Substitutions in a minibinder against a Bacillus DUF2283 domain-containing protein

Target sequence: MNLITYDKEAKMGYIHLIPLYSNSHIEFTDELDENPKIMLDIDNQGRIVGIELFGELSNLLKEFVKQKKIYRKKMYEDKKIYSFRINSNSYLKTISLKGITFYFADEMYKEFLGFDIVEIEPYDKYVLDSMSY

Starting binder sequence: DDDDEEEFIKFVRFLLRKFRQFAPKLTANSGESTNKKKRRRIKIYLRLLQALENKFKAFKKKGPNNKTAFKKFKRFMLFIISRMFRIRELILR

Structure prediction before any mutation:
């Protein structure tokens, strides 16, 4: 199950948070306000089911397409969360939206570092665990 | 096989023409009277259309493809096409 895809010609990198087969699950696509190169697919339950990196940001996902495990499980305030990081750089800014926290290394939200699934209840824990270290 | 690929390419070319024909109607209505949410949806539609066109051109340029390359291409194109139909539906609402 490849949850991360990268297409060089389309300049598109995509992270599936749900292993969705049916396109009927995506209700709409929207941009992250702070960085329009990051797009979010949202389903009819209002949860983020996909994160798209467009343009030059898509290259960040190239190295991950063959990885079967992308999350590290962490404990934050006695809650299990699932953490994805592109690299080990320290963050400076975050955006919290729909139970997901996005991390950036700069004041202008241009250097995307990854995200944490903080509110895990909308997601399939078995699927998340299978993709975790 | 070859016939299935040829039929899919004709289908995509047809859809690309329709998506392109729809685009001027969107931009004609994207003036200052159009709300911010609708302008953002139009922006996303045009971005997805560009991605779809780039991928289509790149696939055709490679020439004869193996079955695996075609299956990946088809999956990608159908994924973007479905998102384009959904966002067009929201723009028209």
């Amino acid at each position: 199950m490849n949850l991360i895809t990268y297409d060089k010609e389309a300049k598109m990198g995509y992270i599936h948070l749900i292993p969705l087969y049916s396109n009927s699950h995506i209700e709409f696509t929207d941009e992250l306000d702070e960085n329009p190169k990051i797009m979010l697919d949202i389903d009819n339950q209002g949860r983020i089911v996909g994160i798209e990196l467009f343009g030059e940001l898509s290259n960040l996902l190239k190295e991950f397409v063959k990885q079967k495990k992308i999350y590290r499980k962490k404990m934050y305030e006695d809650k299990k969360i699932y953490s994805f990081r592109i690299n080990s750089n320290s963050y400076l800014k975050t955006i919290s939206l729909k139970g997901i926290t996005f991390y950036f290394a700069d004041e202008m939200y241009k250097e995307f570092l990854g995200f944490d699934i903080v509110e895990i209840e909308p997601y399939d824990k078995y699927v998340l665990d299978s993709m975790s270290y | 096989d070859d016939d299935d690929e040829e039929e899919f390419i004709k289908f995509v070319r047809f859809l690309l023409r329709k998506f392109r024909q729809f685009a001027p109607k969107l931009t004609a209505n994207s003036g200052e009277s159009t709300n911010k949410k609708k302008r953002r949806r139009i922006k996303i539609y045009l971005r997805l259309l560009q991605a779809l066109e780039n991928k289509f051109k790149a696939f055709k340029k490679k020439g004869p493809n193996n079955k695996t390359a075609f299956k990946k291409f088809k999956r990608f194109m159908l994924f973007i096409i479905s998102r384009m139909f959904r966002i067009r539906e929201l723009i028209l609402r």

The site lay mostly on the target's strands, where acidic D7, D30, E31, D41 and E52 accompanied nonpolar surfaces on M12, Y14, I26, F28, M39 and F54. The 93-residue binder met it with two helices. Helix 2 directed R40, K43 and R47 toward target D30, E31 and D33, and K55 and K62 toward target D7 and E9. Helix 3 contributed F76, F79, I80 and L90 for packing, and R83 for salt bridges to target D41 and E52.

All structures and effects on binding described here were computed, and none was measured in an experiment. Substitutions always refer to the binder, and each design was built on and compared with the best so far, called the baseline.

The first design, R47Q/L90E, ranked about level with the start. On helix 2, R47 had paired with target E31 and rested against target M39 and F54. In a shifted pose, Q47 instead hydrogen-bonded to the backbone of target A10, and E90 to that of target T29. Binder R40 lost its salt bridges while binder K37 gained one, so the exchanges may have balanced. Neither substitution was kept.

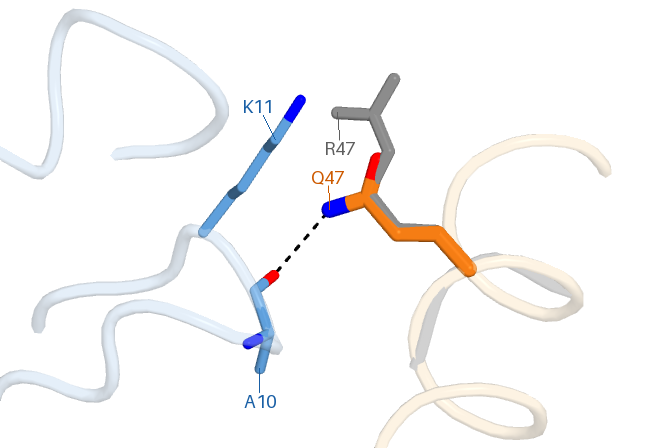
R47Q with target A10 and K11, the old binder laid onto the new pose (old side chain gray, new orange, target blue). Dashes in these pictures mark polar contacts in a single prediction; the text counts only contacts that most of the models share.

A58I/F76I/F79L/R86Q scored below the baseline. The two helix 3 phenylalanines had covered target D7, A10, M12, Y14 and I26. The binder now docked differently, with both replacements near target P36, and I58 left target E9. The flat rings may have helped seat the helix, though no single substitution could be blamed.

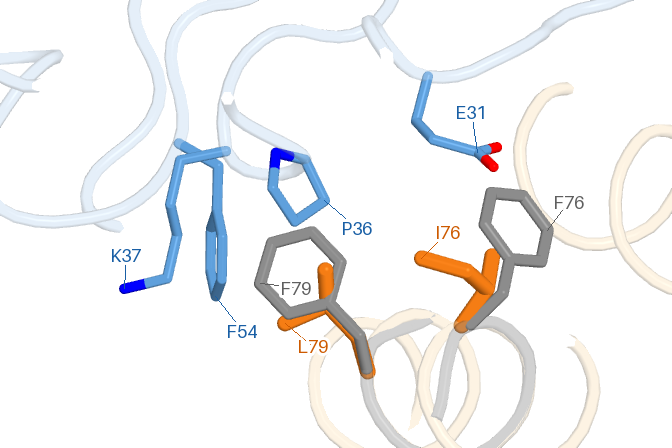
F79L and F76I with target E31, P36, K37 and F54, the old binder laid onto the new pose.

R40K/A51G/M84I/L90I ranked better and became the baseline. K40 kept salt bridges to target D30 and D33 but not E31, G51 only grazed target A10 and M12, and I90 stayed against target F28. Position 84 made no lasting target contact before or after. These contacts did not explain the gain.

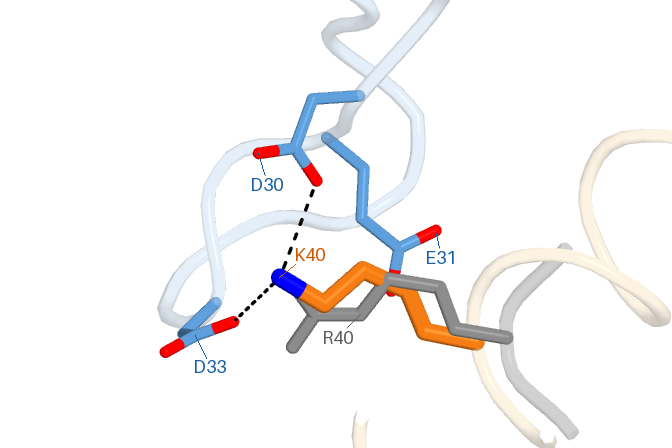
R40K with target D30, E31 and D33.

K40R/R93A left the ranking essentially unchanged and was set aside. Arginine at 40 recovered the salt bridge to target E31, while alanine at the binder's C-terminus gave up one to target E27. The effects may have cancelled, or both may have been small.

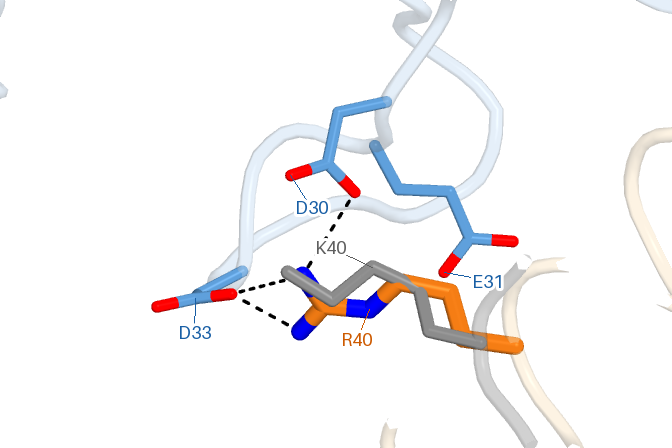
K40R with target D30, E31 and D33.

F76Y/R86L was computed to be unfavorable. Y76 lay against target D7 and A10 as phenylalanine had. Farther along helix 3, R86 had held target E27 by a salt bridge and a backbone hydrogen bond, whereas leucine only leaned on target I26. Losing those polar contacts seemed the likelier cause.

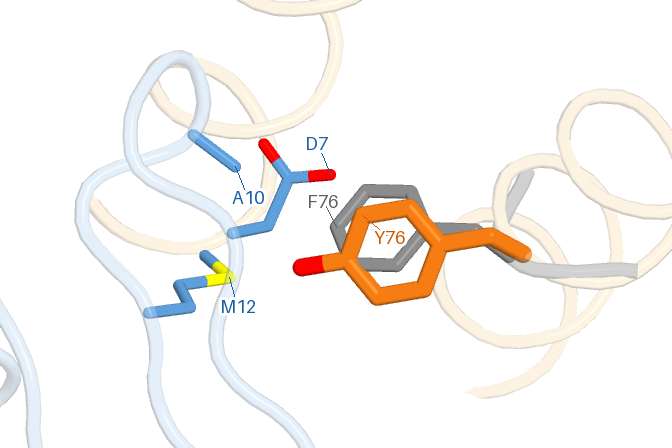
F76Y with target D7, A10 and M12.

L48E/G51K/R83Q/R86Q ranked far worse, and no reliable binding pose emerged. The glutamines removed the charges that had paired with target D41, E52 and E27, while positions 48 and 51 acquired charges where the baseline sat close to nonpolar target M12. Either kind of change could have been costly.

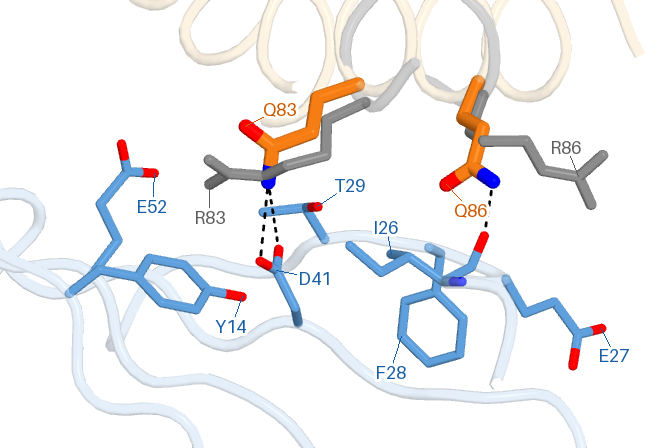
R83Q and R86Q with target I26, E27, D41 and E52.

R47M/F79I scored far below the baseline, with the binder's placement left uncertain. Methionine could not reproduce the salt bridge from R47 to target E31, and isoleucine lacked the ring that F79 had laid against target Y14 and I26. This pair alone could not separate the two losses.

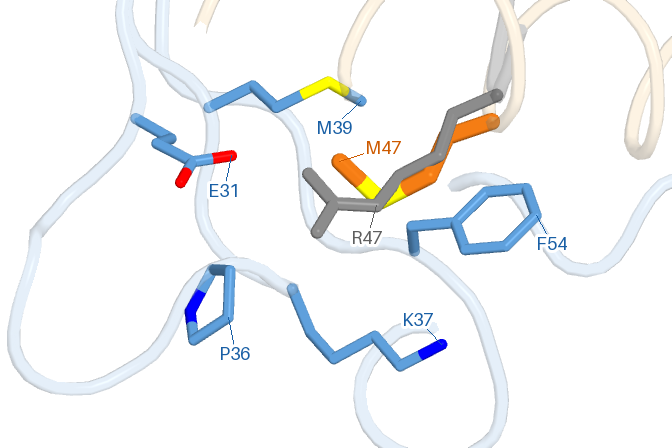
R47M with target E31, P36, M39 and F54.

A23G/G51A/R86K/I90L came out about even and was not retained. Position 23, on helix 1, had no steady partner on the target. A51 and L90 restored the starting contacts with target A10 and F28, and K86 stayed against target E27 without arginine's polar bonds. These conservative exchanges appeared tolerable as a group.

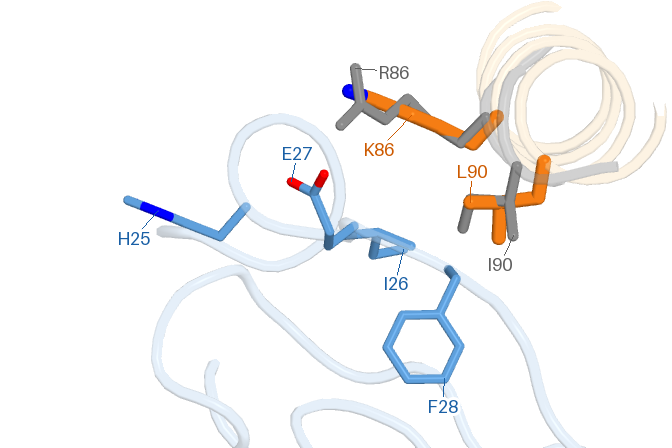
R86K and I90L with target I26, E27 and F28.

I44Q/R47K/A58S/F79S was computed to be strongly unfavorable, and the complex could not be modelled with confidence. I44 had fitted against target T29, D30, E31 and M39, A58 against target E9, and F79 against target Y14 and I26. Making all three polar plausibly undermined the packing, even with a positive charge still at 47.

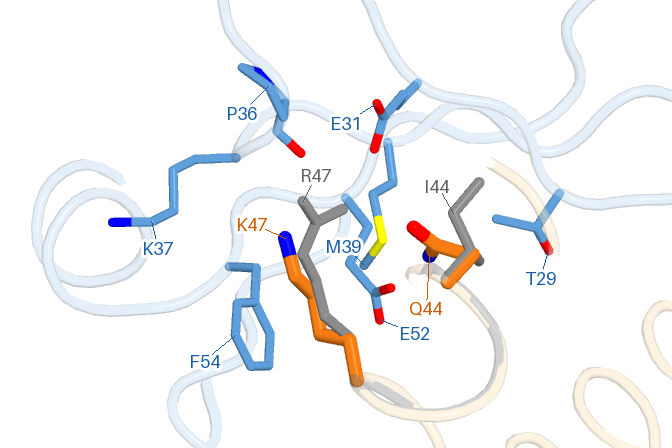
R47K and I44Q, laid onto the earlier pose, with target T29, E31, P36 and M39.

With F79Y/I90K, the design ranked far worse. Yet Y79 added a hydrogen bond to target Y14 and K90 a salt bridge to target E27, and both kept their packing partners, so the contacts did not account for the drop. One possibility was that stripping water from the new polar groups cost more than their bonds returned.

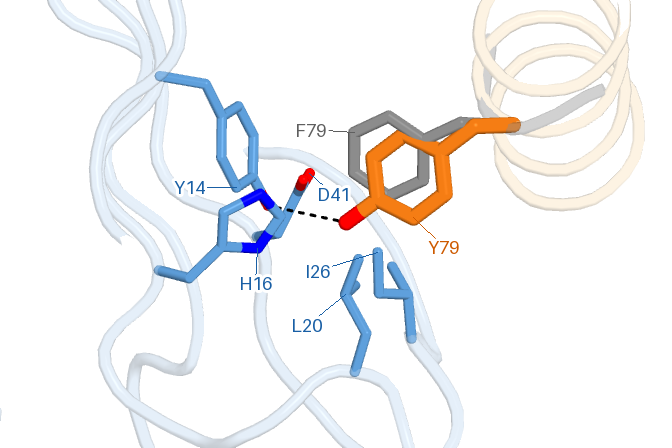
F79Y with target Y14, H16 and I26.

K43R/I44V scored above the baseline, and both substitutions were carried forward. On helix 2, R43 kept the salt bridge to target E31 and also packed against it. The smaller V44 retained all of isoleucine's partners, and binder R47 now reached target M39. The pair may have allowed a snugger fit against this strand.

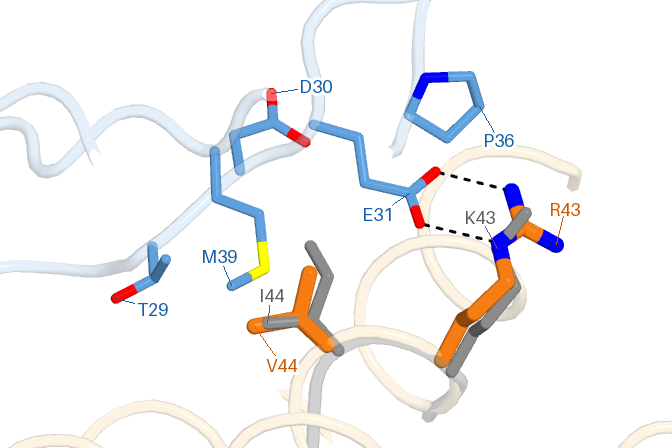
I44V and K43R with target T29, D30, E31 and M39.

R47D/A58M ranked far below the new baseline and yielded no dependable pose. Aspartate put a short, negative side chain where arginine had paired with target E31 and stretched across target P36, M39 and F54. Repulsion and lost packing were likely causes, although the larger M58 might also have crowded target E9.

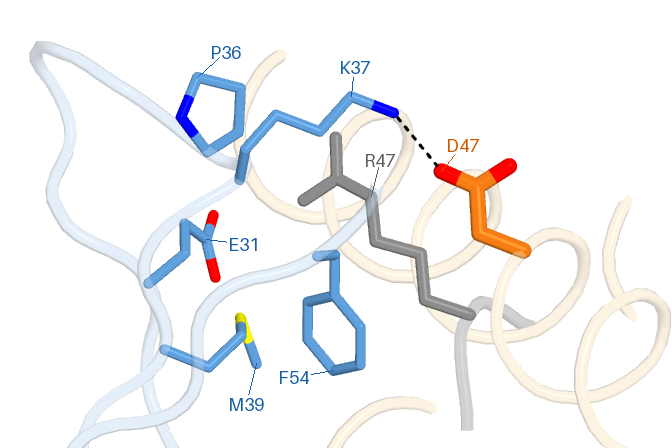
R47D with target E31, P36, M39 and F54.

R41Q/I80N/R83K/I87V made little difference to the ranking, so the baseline stood. K83 preserved the salt bridges to target D41 and E52, suggesting that lysine could supply the charge there. N80 made only glancing contact with target M12, a loss perhaps offset by a hydrogen bond from Q41 to the backbone of target T29.

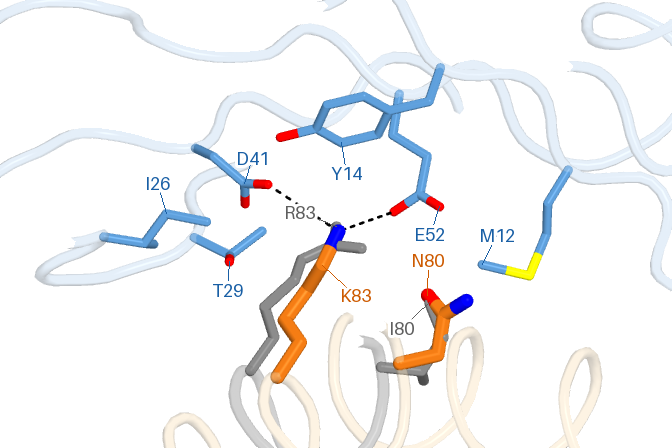
R83K and I80N with target M12, D41 and E52.

V44I/R86K scored on a par with the baseline and was not adopted. I44 touched the same target residues as valine, while K86 lost arginine's hydrogen bond to the backbone of target I26. Either branched hydrophobic residue seemed acceptable at 44, which cautioned against crediting valine alone for the earlier gain.

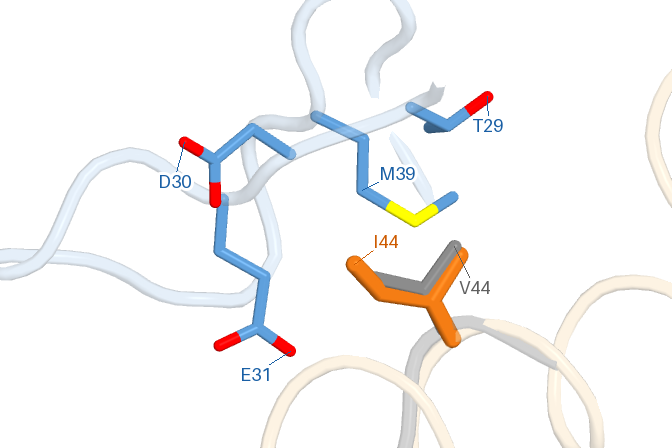
V44I with target T29, D30, E31 and M39.

For R43L/R47E/F76L/R83Q, the computed effect was highly unfavorable, and no trustworthy pose was found. The arginines that had paired with target E31, D41 and E52 were removed, one replaced by the opposite charge, and the ring beside target D7 and A10 was gone. A poorer charge match to this acidic surface probably contributed.

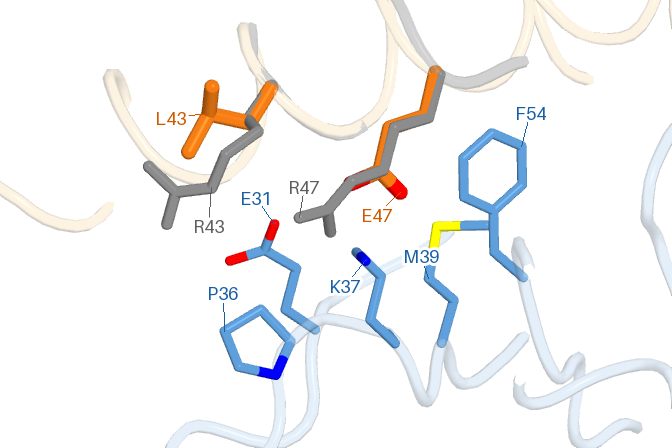
R47E and R43L, laid onto the earlier pose, with target E31, P36 and M39.

K40H/R86W ranked far worse. The binder adopted another pose, in which H40 met target Y14 rather than D30 and D33, and W86 left target I26 and E27 for the backbone of target A10. Replacing flexible cations with largely neutral rings may have removed interactions that kept the helices in register.

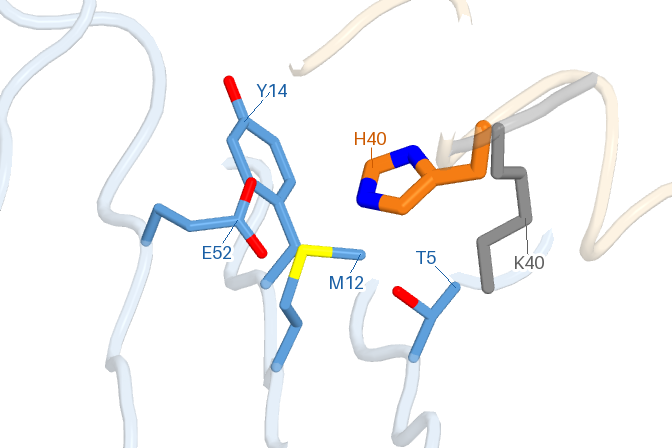
K40H with target M12, Y14 and E52, the old binder laid onto the new pose.

R47M/R93Q was computed to be roughly neutral and was not kept. Salt bridges to target E31 and E27 disappeared, but M47 still covered target M39 and F54, and binder L48, Q50 and N54 gained packing. A long nonpolar reach therefore seemed sufficient at 47. That cast suspicion on F79I in the earlier R47M/F79I design, although the baseline had since changed.

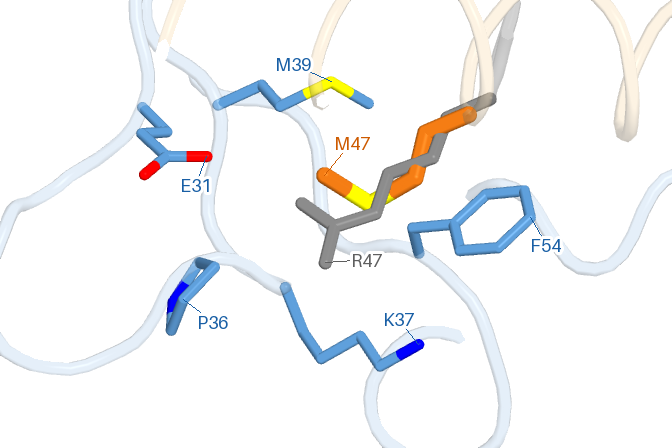
R47M with target E31, P36, M39 and F54.

N54R/R86K ranked better, and both substitutions were kept. On helix 2, N54 had only brushed target E9 and A10. The longer arginine hydrogen-bonded to the backbone of target A10 and packed against target A10 and K11, despite that lysine's like charge. Binder Q50 gained contact with target F54, and K86 remained on target E27. Since R86K had appeared in two neutral designs, N54R was the likelier source of the gain, though it was never tested alone.

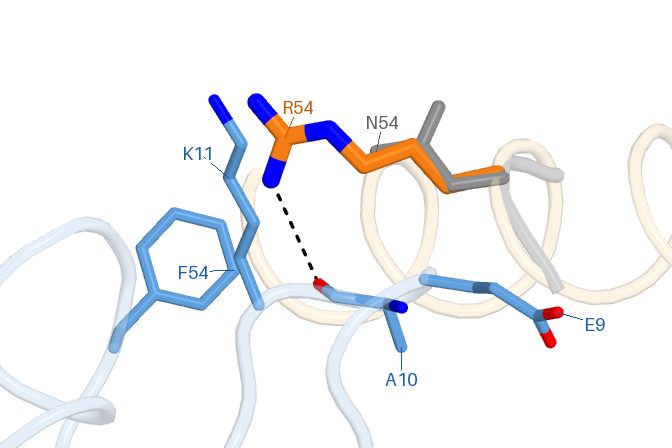
N54R with target E9, A10, K11 and F54.

This design, R40K/K43R/I44V/A51G/N54R/M84I/R86K/L90I relative to the start, was the best overall. It ranked far better than the starting binder, and its interface was predicted with confidence.

Final sequence: DDDDEEEFIKFVRFLLRKFRQFAPKLTANSGESTNKKKRKRIRVYLRLLQGLERKFKAFKKKGPNNKTAFKKFKRFMLFIISRIFKIREIILR

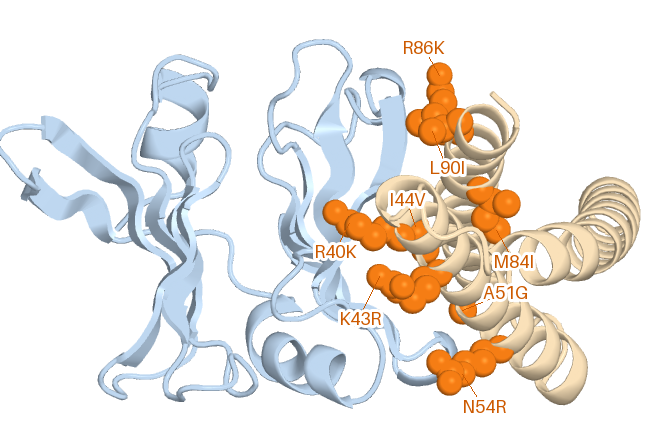
The final complex, target pale blue and binder pale orange, with side chains that differ from the start as orange spheres.

Overall, the predictions favored a positively charged binder face with hydrophobic residues set among the charges. On helix 2, that meant lysine or arginine at 40 and 43 for target D30, E31 and D33, valine or isoleucine at 44, and a long side chain at 47, arginine or possibly methionine, over target M39 and F54. The best design also had small residues at 51 and 58, arginine at 54 reaching target A10, and the never-varied K55 and K62 beside target D7 and E9. On helix 3, the predictions favored phenylalanines at 76 and 79, a cation at 83 for target D41 and E52, another at 86 near target E27, and isoleucine or leucine at 90 against target F28.

The changes to avoid, judged from designs that always combined substitutions, were an acid at 47, loss of positive charge at 40, 83 or 86, and replacement of F76 or F79, even by tyrosine. An extra hydrogen bond or salt bridge was no guarantee of stronger predicted binding.